The target is a CYTH domain-containing protein from Candidatus Buchananbacteria.

Target sequence: MNIEIEVKARCSDLVKLKKSLKKIGARRIGKIHQVDTYFLLSPKHRYRWAPRLRIREHWPKGKSFLEYHEPINKFKAREFEVAVNDPKTVKLILKKLGYLREAIIDKVREKYTYQGLHIDVDQVKGLGKFIEVECMKNRKDSLKRIYNFYIKLGISPKDLIPEKRYLDMTWEK

Starting minibinder: PTAEDRRNAREARKNLRKLIRLRKIVARNPNLSDEEKEEILDKIYRLYFQYLMILAMGGQDTEDFDEDKFFDDD

A model of the two together, with the target as the first chain:
């Protein structure tokens, strides 16, 4: 279980963004291909603040997880996760229990760290290019640390979309 | 910061005060459904964070606008 504080921004040029990350001294952790399948109990529960159940898979190889994401407020969410050996069968079980597949978020994520921040540089199939910045500890100044990082990185305030998850963007068709 | 950055920051401070008031008005409105409140509050939240960043870019102190003050309904 973990509490997360993060802010997303749109990005038009990942090459330039990665050069900027290197220039300011962010440390690259690695690159992952992550496919998230989201489920909900019924179509009537399809709203932004509703908790979500998802199966997270890593490709070509890696652990899969069953995850439950519980929003606390616009900044914070509680996440529960457990590793699963057979995500295909878990998806089938959820369907048999009456869960509806809401969306699939298919992304390539490049991960960095900088002074207590986690940075994810994402290319999301069908949605575009993004950066997410998360403060690793729940601190009173977490948002200040995040927007100061975006300033240092040269991100425009107009590109900030702190209220949107990738899941929410699939609703806009 | 440039002169434009400082001008933008002064306007952002005014707008941040308005957004705090507007959030409370929307959150307390009995005539809005939960879905309507969520949509409006999402727009307010985006603007709030954008203005916080603009304020900082203009060299102004942001301590008056921490997240606890924005989300305090009580």
């Amino acid at each position: 279980m973990n509490i997360e504080i993060e802010v997303k921004a749109r990005c038009s040029d990942l090459v330039k963004l990665k050069k900027s990350l290197k220039k300011i001294g962010a440390r690259r952790i690695g690159k992952i291909h992550q496919v998230d399948t989201y489920f909900l109990l019924s179509p009537k529960h399809r709203y932004r603040w509703a908790p979500r159940l998802r199966i997270r898979e890593h490709w070509p190889k890696g652990k899969s997880f069953l995850e439950y994401h519980e929003p606390i407020n616009k900044f914070k969410a509680r996440e529960f996760e457990v590793a699963v050996n057979d995500p295909k069968t878990v998806k089938l079980i959820l369907k048999k229990l009456g869960y509806l597949r809401e969306a699939i978020i298919d992304k390539v994520r490049e991960k960095y760290t900088y002074q207590g921040l986690h940075i994810d540089v994402d290319q999301v199939k069908g949605l575009g290019k993004f950066i997410e910045v998360e403060c690793m500890k729940n601190r009173k100044d977490s948002l200040k640390r995040i927007y100061n990082f975006y300033i240092k990185l040269g991100i425009s305030p107009k590109d900030l979309i702190p209220e949107k998850r990738y899941l929410d963007m699939t609703w806009e068709k | 910061p440039t002169a434009e950055d400082r001008r933008n920051a002064r306007e952002a401070r005014k707008n941040l005060r308005k957004l705090i008031r507007l959030r409370k008005i929307v959150a307390r409105n009995p005539n809005l459904s939960d879905e309507e409140k969520e949509e409006i509050l999402d727009k307010i939240y985006r603007l709030y964070f954008q203005y916080l960043m603009i304020l900082a870019m203009g060299g102004q102190d942001t301590e008056d606008f921490d997240e606890d003050k924005f989300f305090d309904d009580d």

Every structure and outcome here is a computational prediction, and none comes from an assay.

On the binder's second helix, Y45→F + F49→M + Q50→M is likely a major setback. In the starting design, our reference for now, Y45 lies against target K74, F75, P162 and E163, F49 sits among target V7, L143, Y147, L160 and P162, and Q50 hydrogen-bonds to the target backbone at P157 and L160. The variant cannot be placed reliably, and the substitutions share the blame.

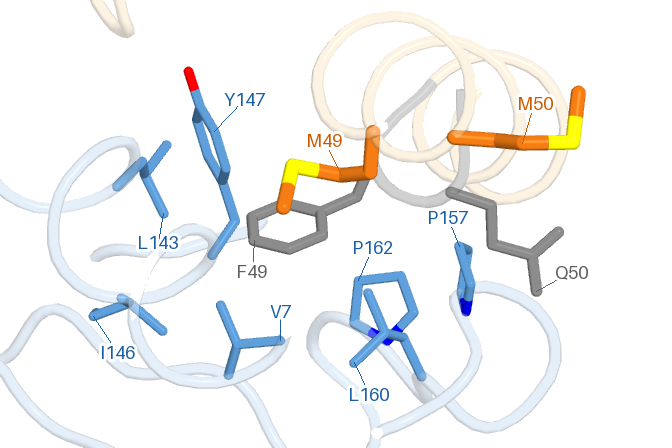
F49→M and Q50→M near target V7, L143, Y147, P157 and L160, with old side chains gray, new ones orange and target residues blue. Only one of the repeated predictions is pictured each time, with dashes for its possible hydrogen bonds; the text goes by what most predictions agree on, which may be fewer bonds.

Once Q50→S is made alone, the predicted interaction is badly undermined, leaving no trustworthy pose. Serine is probably too short either to reach the target backbone or to cover target P157 as glutamine does.

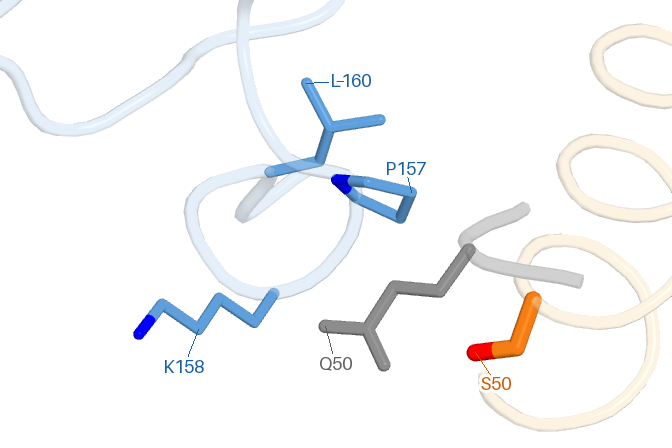
Q50→S beside target P157, K158 and L160.

L41→Q + Y45→E + F49→I + Q50→V points to a loss of predicted affinity. Binder position 41 hardly participates either way. E45 keeps only target K74, I49 gains target F75 but loses V7, Y147 and P162, and V50 touches target P157 without the hydrogen bonds. A pose can therefore survive without those bonds, though the helix's contacts thin out.

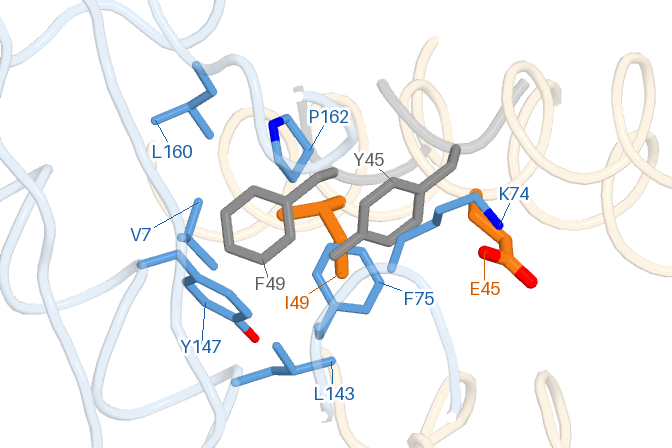
F49→I and Y45→E among target V7, K74, F75, L143, Y147 and P162.

The Y45→F + R46→K + E67→Y variant is predicted to associate far less readily than the reference. Binder R46 normally lies along target I161 and P162 and forms a salt bridge with E163, while E67, on the third helix, rests on target F75 and L143. The first two substitutions look conservative, but with no dependable pose I cannot clear either.

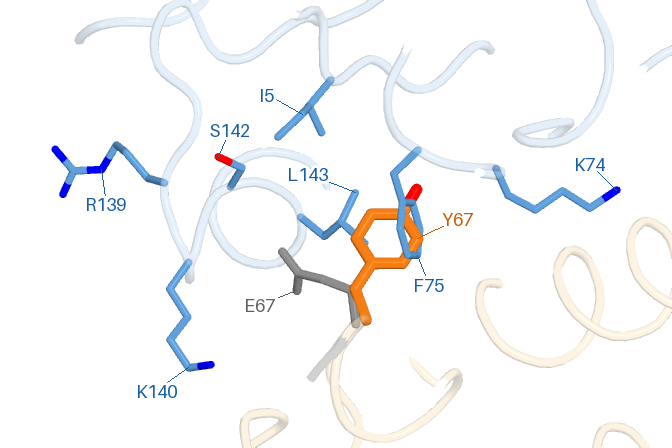
E67→Y overlaid on the earlier pose, near target I5, K74, F75 and L143.

D42→W + Q50→F + E67→W is likely a severe setback. It removes binder D42's salt bridges to target R48 and K74, along with Q50's hydrogen-bonding amide. Large aromatics may crowd these sites, but no convincing complex emerges to show it.

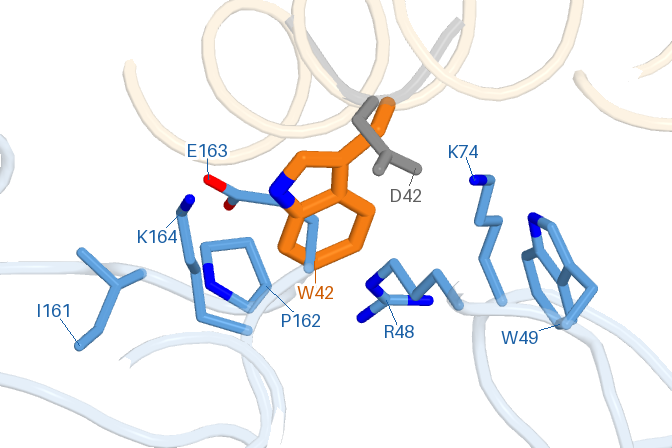
D42→W overlaid on the earlier pose, near target R48, W49, K74 and E163.

With R46→F, the modelled interaction weakens. The ring lies along target L160 through E163 but cannot form the salt bridge. Binder Y45 also loses target P162 and E163, and Q50 loses its bond to target L160. New contacts elsewhere do not compensate, suggesting that arginine's charge helps seat this part of the helix.

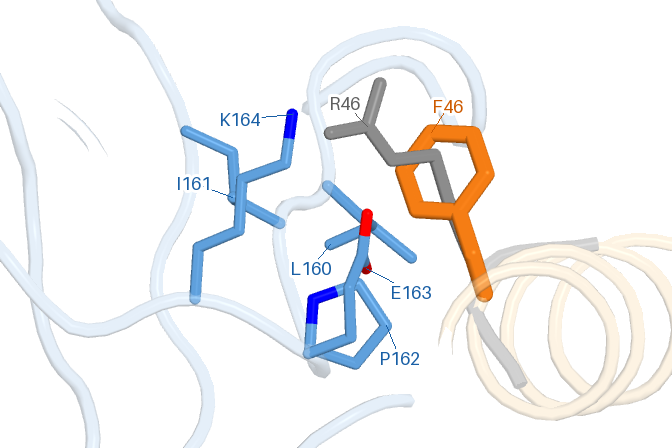
R46→F alongside target L160 through K164.

L52→Q brings a predicted gain in affinity and becomes the reference. Glutamine leans on target Y147 just as leucine does, while binder A56 and T62 actually lose their hold on that ring. A polar side chain may suit this spot, but the contacts do not explain the gain.

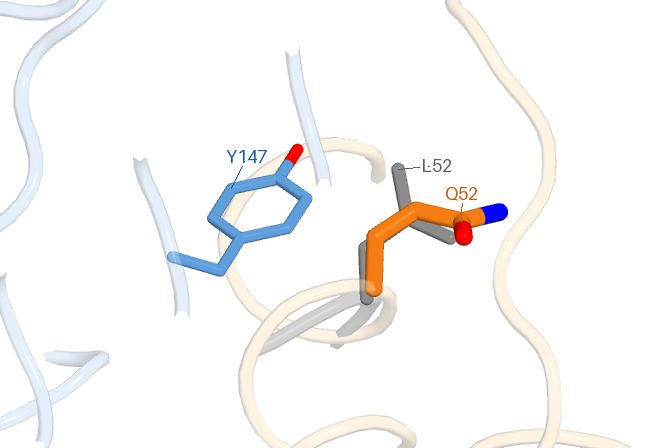
L52→Q next to target Y147.

The L41→A + F65→M + E67→I + F70→R variant is expected to associate less readily than this reference. Binder positions 41 and 70 contribute little before or after. However, M65 gives up phenylalanine's contact with target L143, and both I67 and binder F71 lose target F75. The binder's tail seems to loosen as a whole.

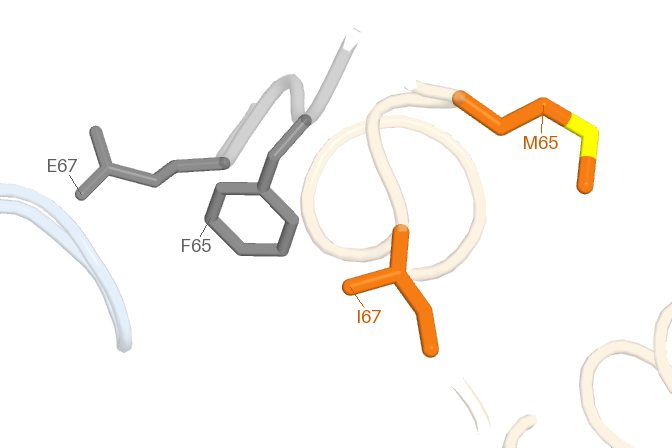
E67→I and F65→M, with the old binder overlaid on the new pose and no target residue near enough to draw.

F49→M + Q52→D + I54→Y is likely a large step back. The original side chains all touch the target: F49 in the hydrophobic patch around V7, Q52 at Y147 and I54 at P157. A charge against the tyrosine or extra bulk against the proline could be costly, but the pose is too uncertain to tell.

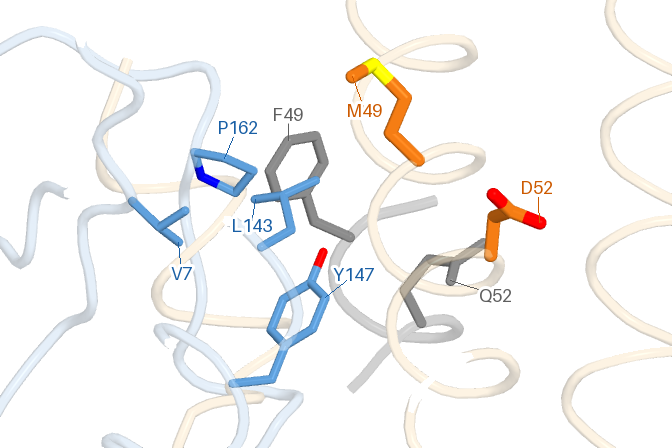
F49→M and Q52→D overlaid on the earlier pose, near target V7, L143, Y147 and P162.

Once D42→N + A56→Q + T62→I + D68→E is made, the predicted interaction strengthens, and all these substitutions carry forward. Where alanine only grazes the target, Q56 lies against K144 and Y147 and hydrogen-bonds to N148 and the K144 backbone. Binder I62, in the loop after the second helix, covers target L143, K144 and Y147, which threonine scarcely reaches. N42 surrenders its salt bridges, and E68 makes no lasting contact. Better coverage of the target helix is a plausible explanation, though no single substitution can claim it.

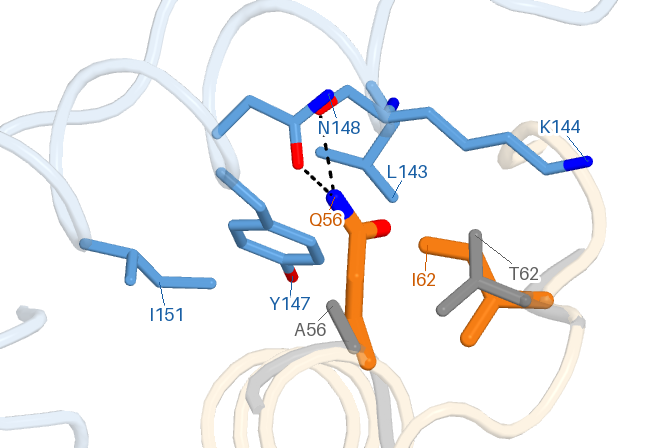
A56→Q and T62→I beside target L143, K144, Y147, N148 and I151.

F49→H + D66→N + E67→V + E68→L signals a steep loss of predicted affinity, with no reliable placement. Binder positions 66 and 68 are peripheral, whereas E67 touches target F75. I would suspect the polar histidine facing target V7, L143 and P162, but it is not tested alone.

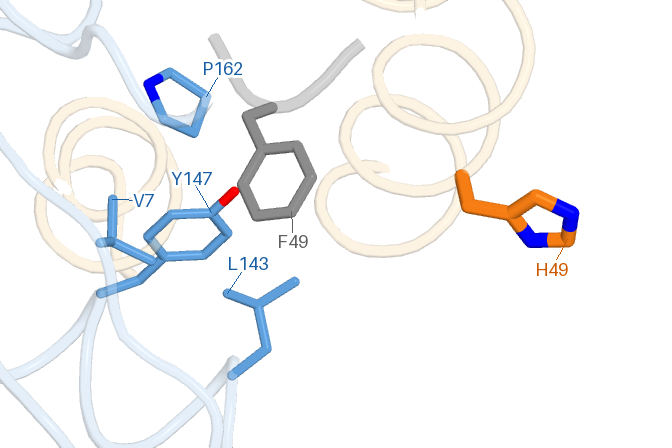
F49→H overlaid on the earlier pose, near target V7, L143, Y147 and P162.

The F49→M variant is predicted to associate about as readily as the reference, which stays in place. Methionine loses target V7 but keeps L143, P162 and the backbone hydrogen bond to Y147. A flexible hydrophobic chain apparently serves here, so the earlier losses involving M49 probably owe more to its companions.

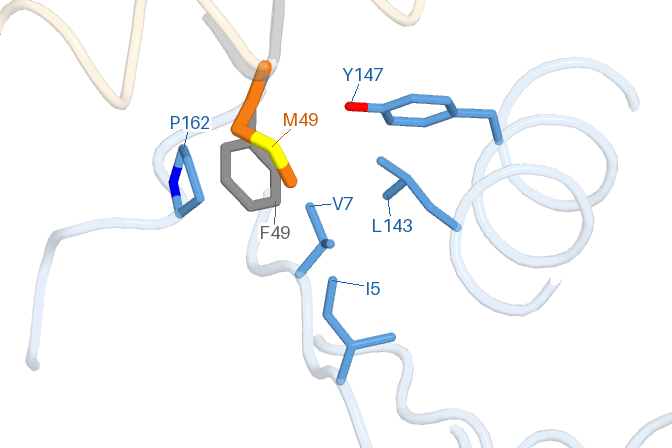
F49→M among target I5, V7, L143, Y147 and P162.

D64→E is likely a wash and is not kept. In the binder's loop, D64 hydrogen-bonds to the target backbone from K140 through L143, where a helix begins, a classic site for a carboxylate. Glutamate retains only the L143 bond but keeps the charge, and binder Q52 gains a hydrogen bond to target Y147.

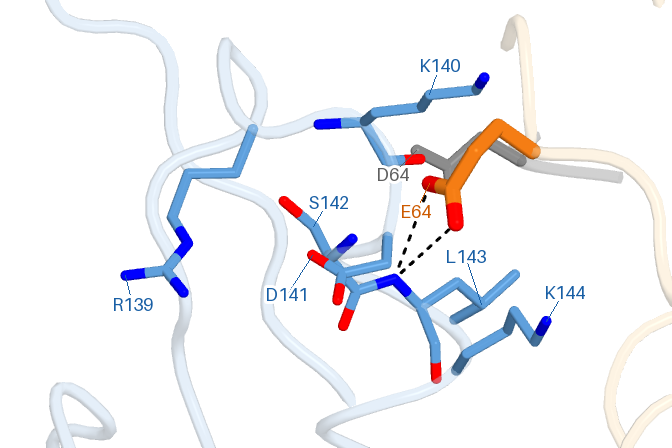
D64→E beside target R139 through K144.

With E68→A, the modelled interaction is essentially preserved, and the reference stands. The glutamate has no persistent partner, and alanine only brushes target F75. Binder D64 loses some backbone bonds while F65 picks up target I5, with no clear net effect.

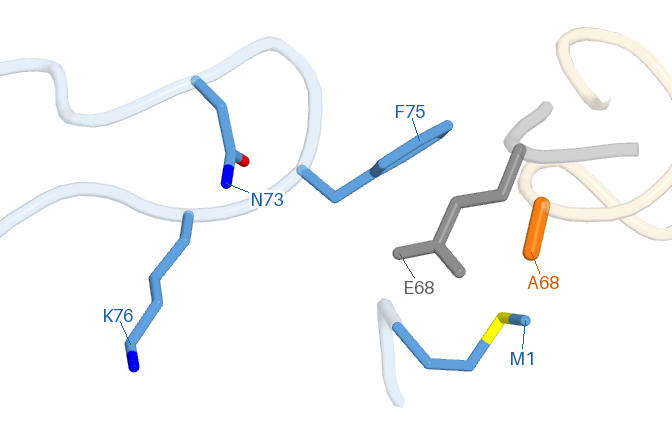
E68→A near target N73, F75 and K76.

E67→R carries a large predicted affinity loss. Glutamate rests on target F75, whereas the arginine variant finds no credible pose. A long, positive side chain may be unwelcome near target K74 and R48.

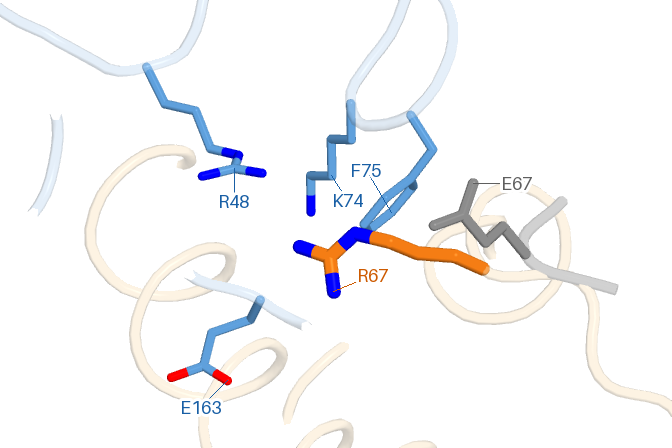
E67→R overlaid on the earlier pose, near target R48, K74, F75 and E163.

The N8→D + F49→M + I62→T + D72→E variant is expected to associate much as the reference does and is set aside. Binder positions 8 and 72 stay out of the interface, and M49 behaves as it does alone. T62 gives up nearly all of isoleucine's packing, while binder Q56, F65 and F71 gain target I151, L143 and K74, respectively. So I62 seems dispensable in this setting.

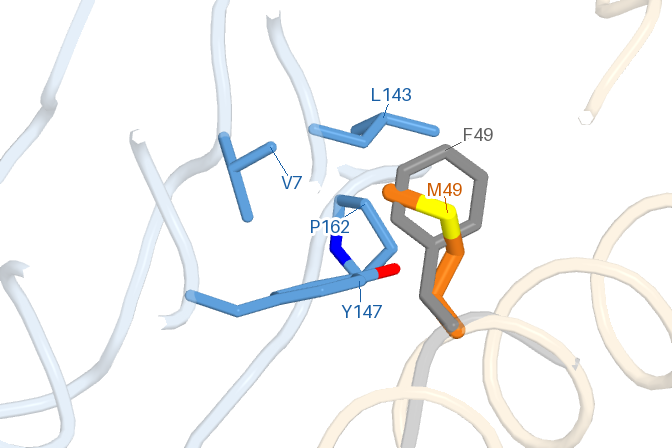
F49→M facing target V7, L143, Y147 and P162.

D64→R is likely a major setback, and the complex can no longer be modelled with confidence. Arginine cannot accept aspartate's hydrogen bonds, and it brings positive charge toward a helix start flanked by target R139, K140 and K144. Since glutamate is tolerated, the negative charge probably matters more than exact length.

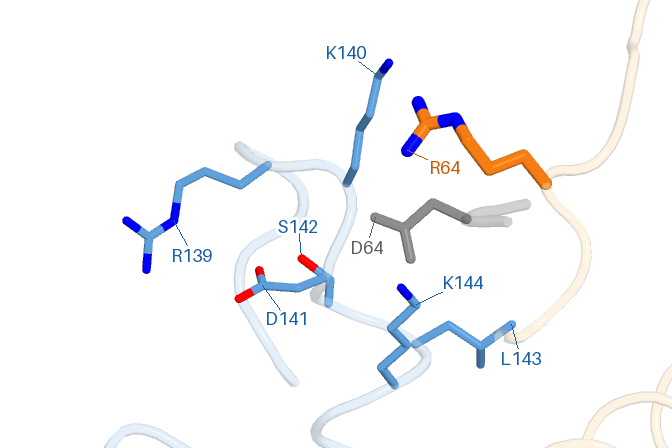
D64→R overlaid on the earlier pose, beside target R139 through K144.

Once F49→M + Q56→V + E67→P is made, the predicted interaction strengthens, and the variant becomes the reference. M49 now touches target V7, Y147 and P162. V56 trades glutamine's hydrogen bonds for hydrophobic contact with target Y147 and I151. P67 keeps target F75 and adds I5, and its ring may steady the start of the binder's third helix. Binder Q52 also hydrogen-bonds to target Y147, while F65 and F71 gain target L143 and K74. As F49→M alone is neutral, the gain presumably involves the other substitutions or the combination.

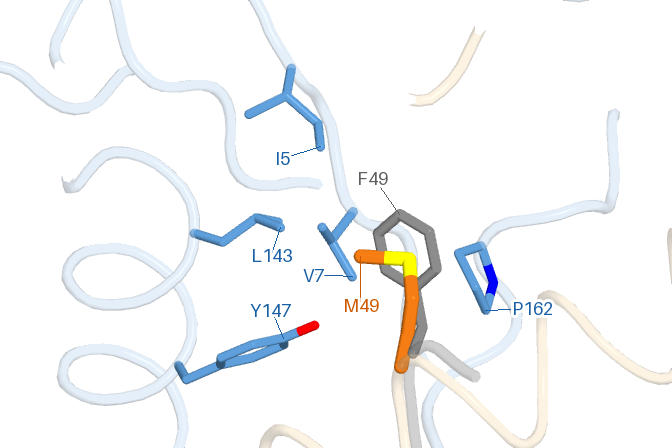
F49→M surrounded by target I5, V7, L143, Y147 and P162.

That variant is the best of the run, with a confidently modelled interface and predicted binding far better than at the start. Overall it carries D42→N + F49→M + L52→Q + A56→V + T62→I + E67→P + D68→E.

Final minibinder: PTAEDRRNAREARKNLRKLIRLRKIVARNPNLSDEEKEEILNKIYRLYMQYQMILVMGGQDIEDFDPEKFFDDD

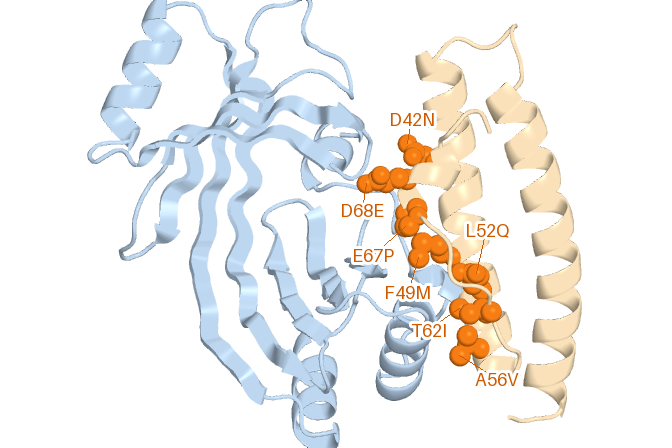
The final complex, with the target pale blue, the binder pale orange and side chains that differ from the start as orange spheres.

For this target, the predictions favor a helix that lays hydrophobic side chains across V7, Y147, I151, P157 and P162. Binder position 49 takes phenylalanine or methionine, supported by Y45, M53, I54, V56 and M57, although most of these are never varied alone. Around that core, the favored polar residues are R46 pairing with target E163, Q50 reaching the target backbone near L160, and Q52 beside target Y147.

Beyond the helix, the models prefer an acidic residue at binder position 64, facing the target backbone around D141 to L143. Binder I62 and F65 cover target L143, and P67 and F71 meet target F75, with compact proline at 67 appearing in the best combination. Binder position 68 tolerates alanine, and the starting salt bridges at 42 appear expendable.

The clearest things to avoid, each predicted to weaken binding by itself, are serine at binder position 50, phenylalanine at 46, and arginine at 64 or 67. Large aromatics at 42, 50, 54 or 67 and histidine at 49 also fare poorly, but only in combinations, so the case against them is weaker.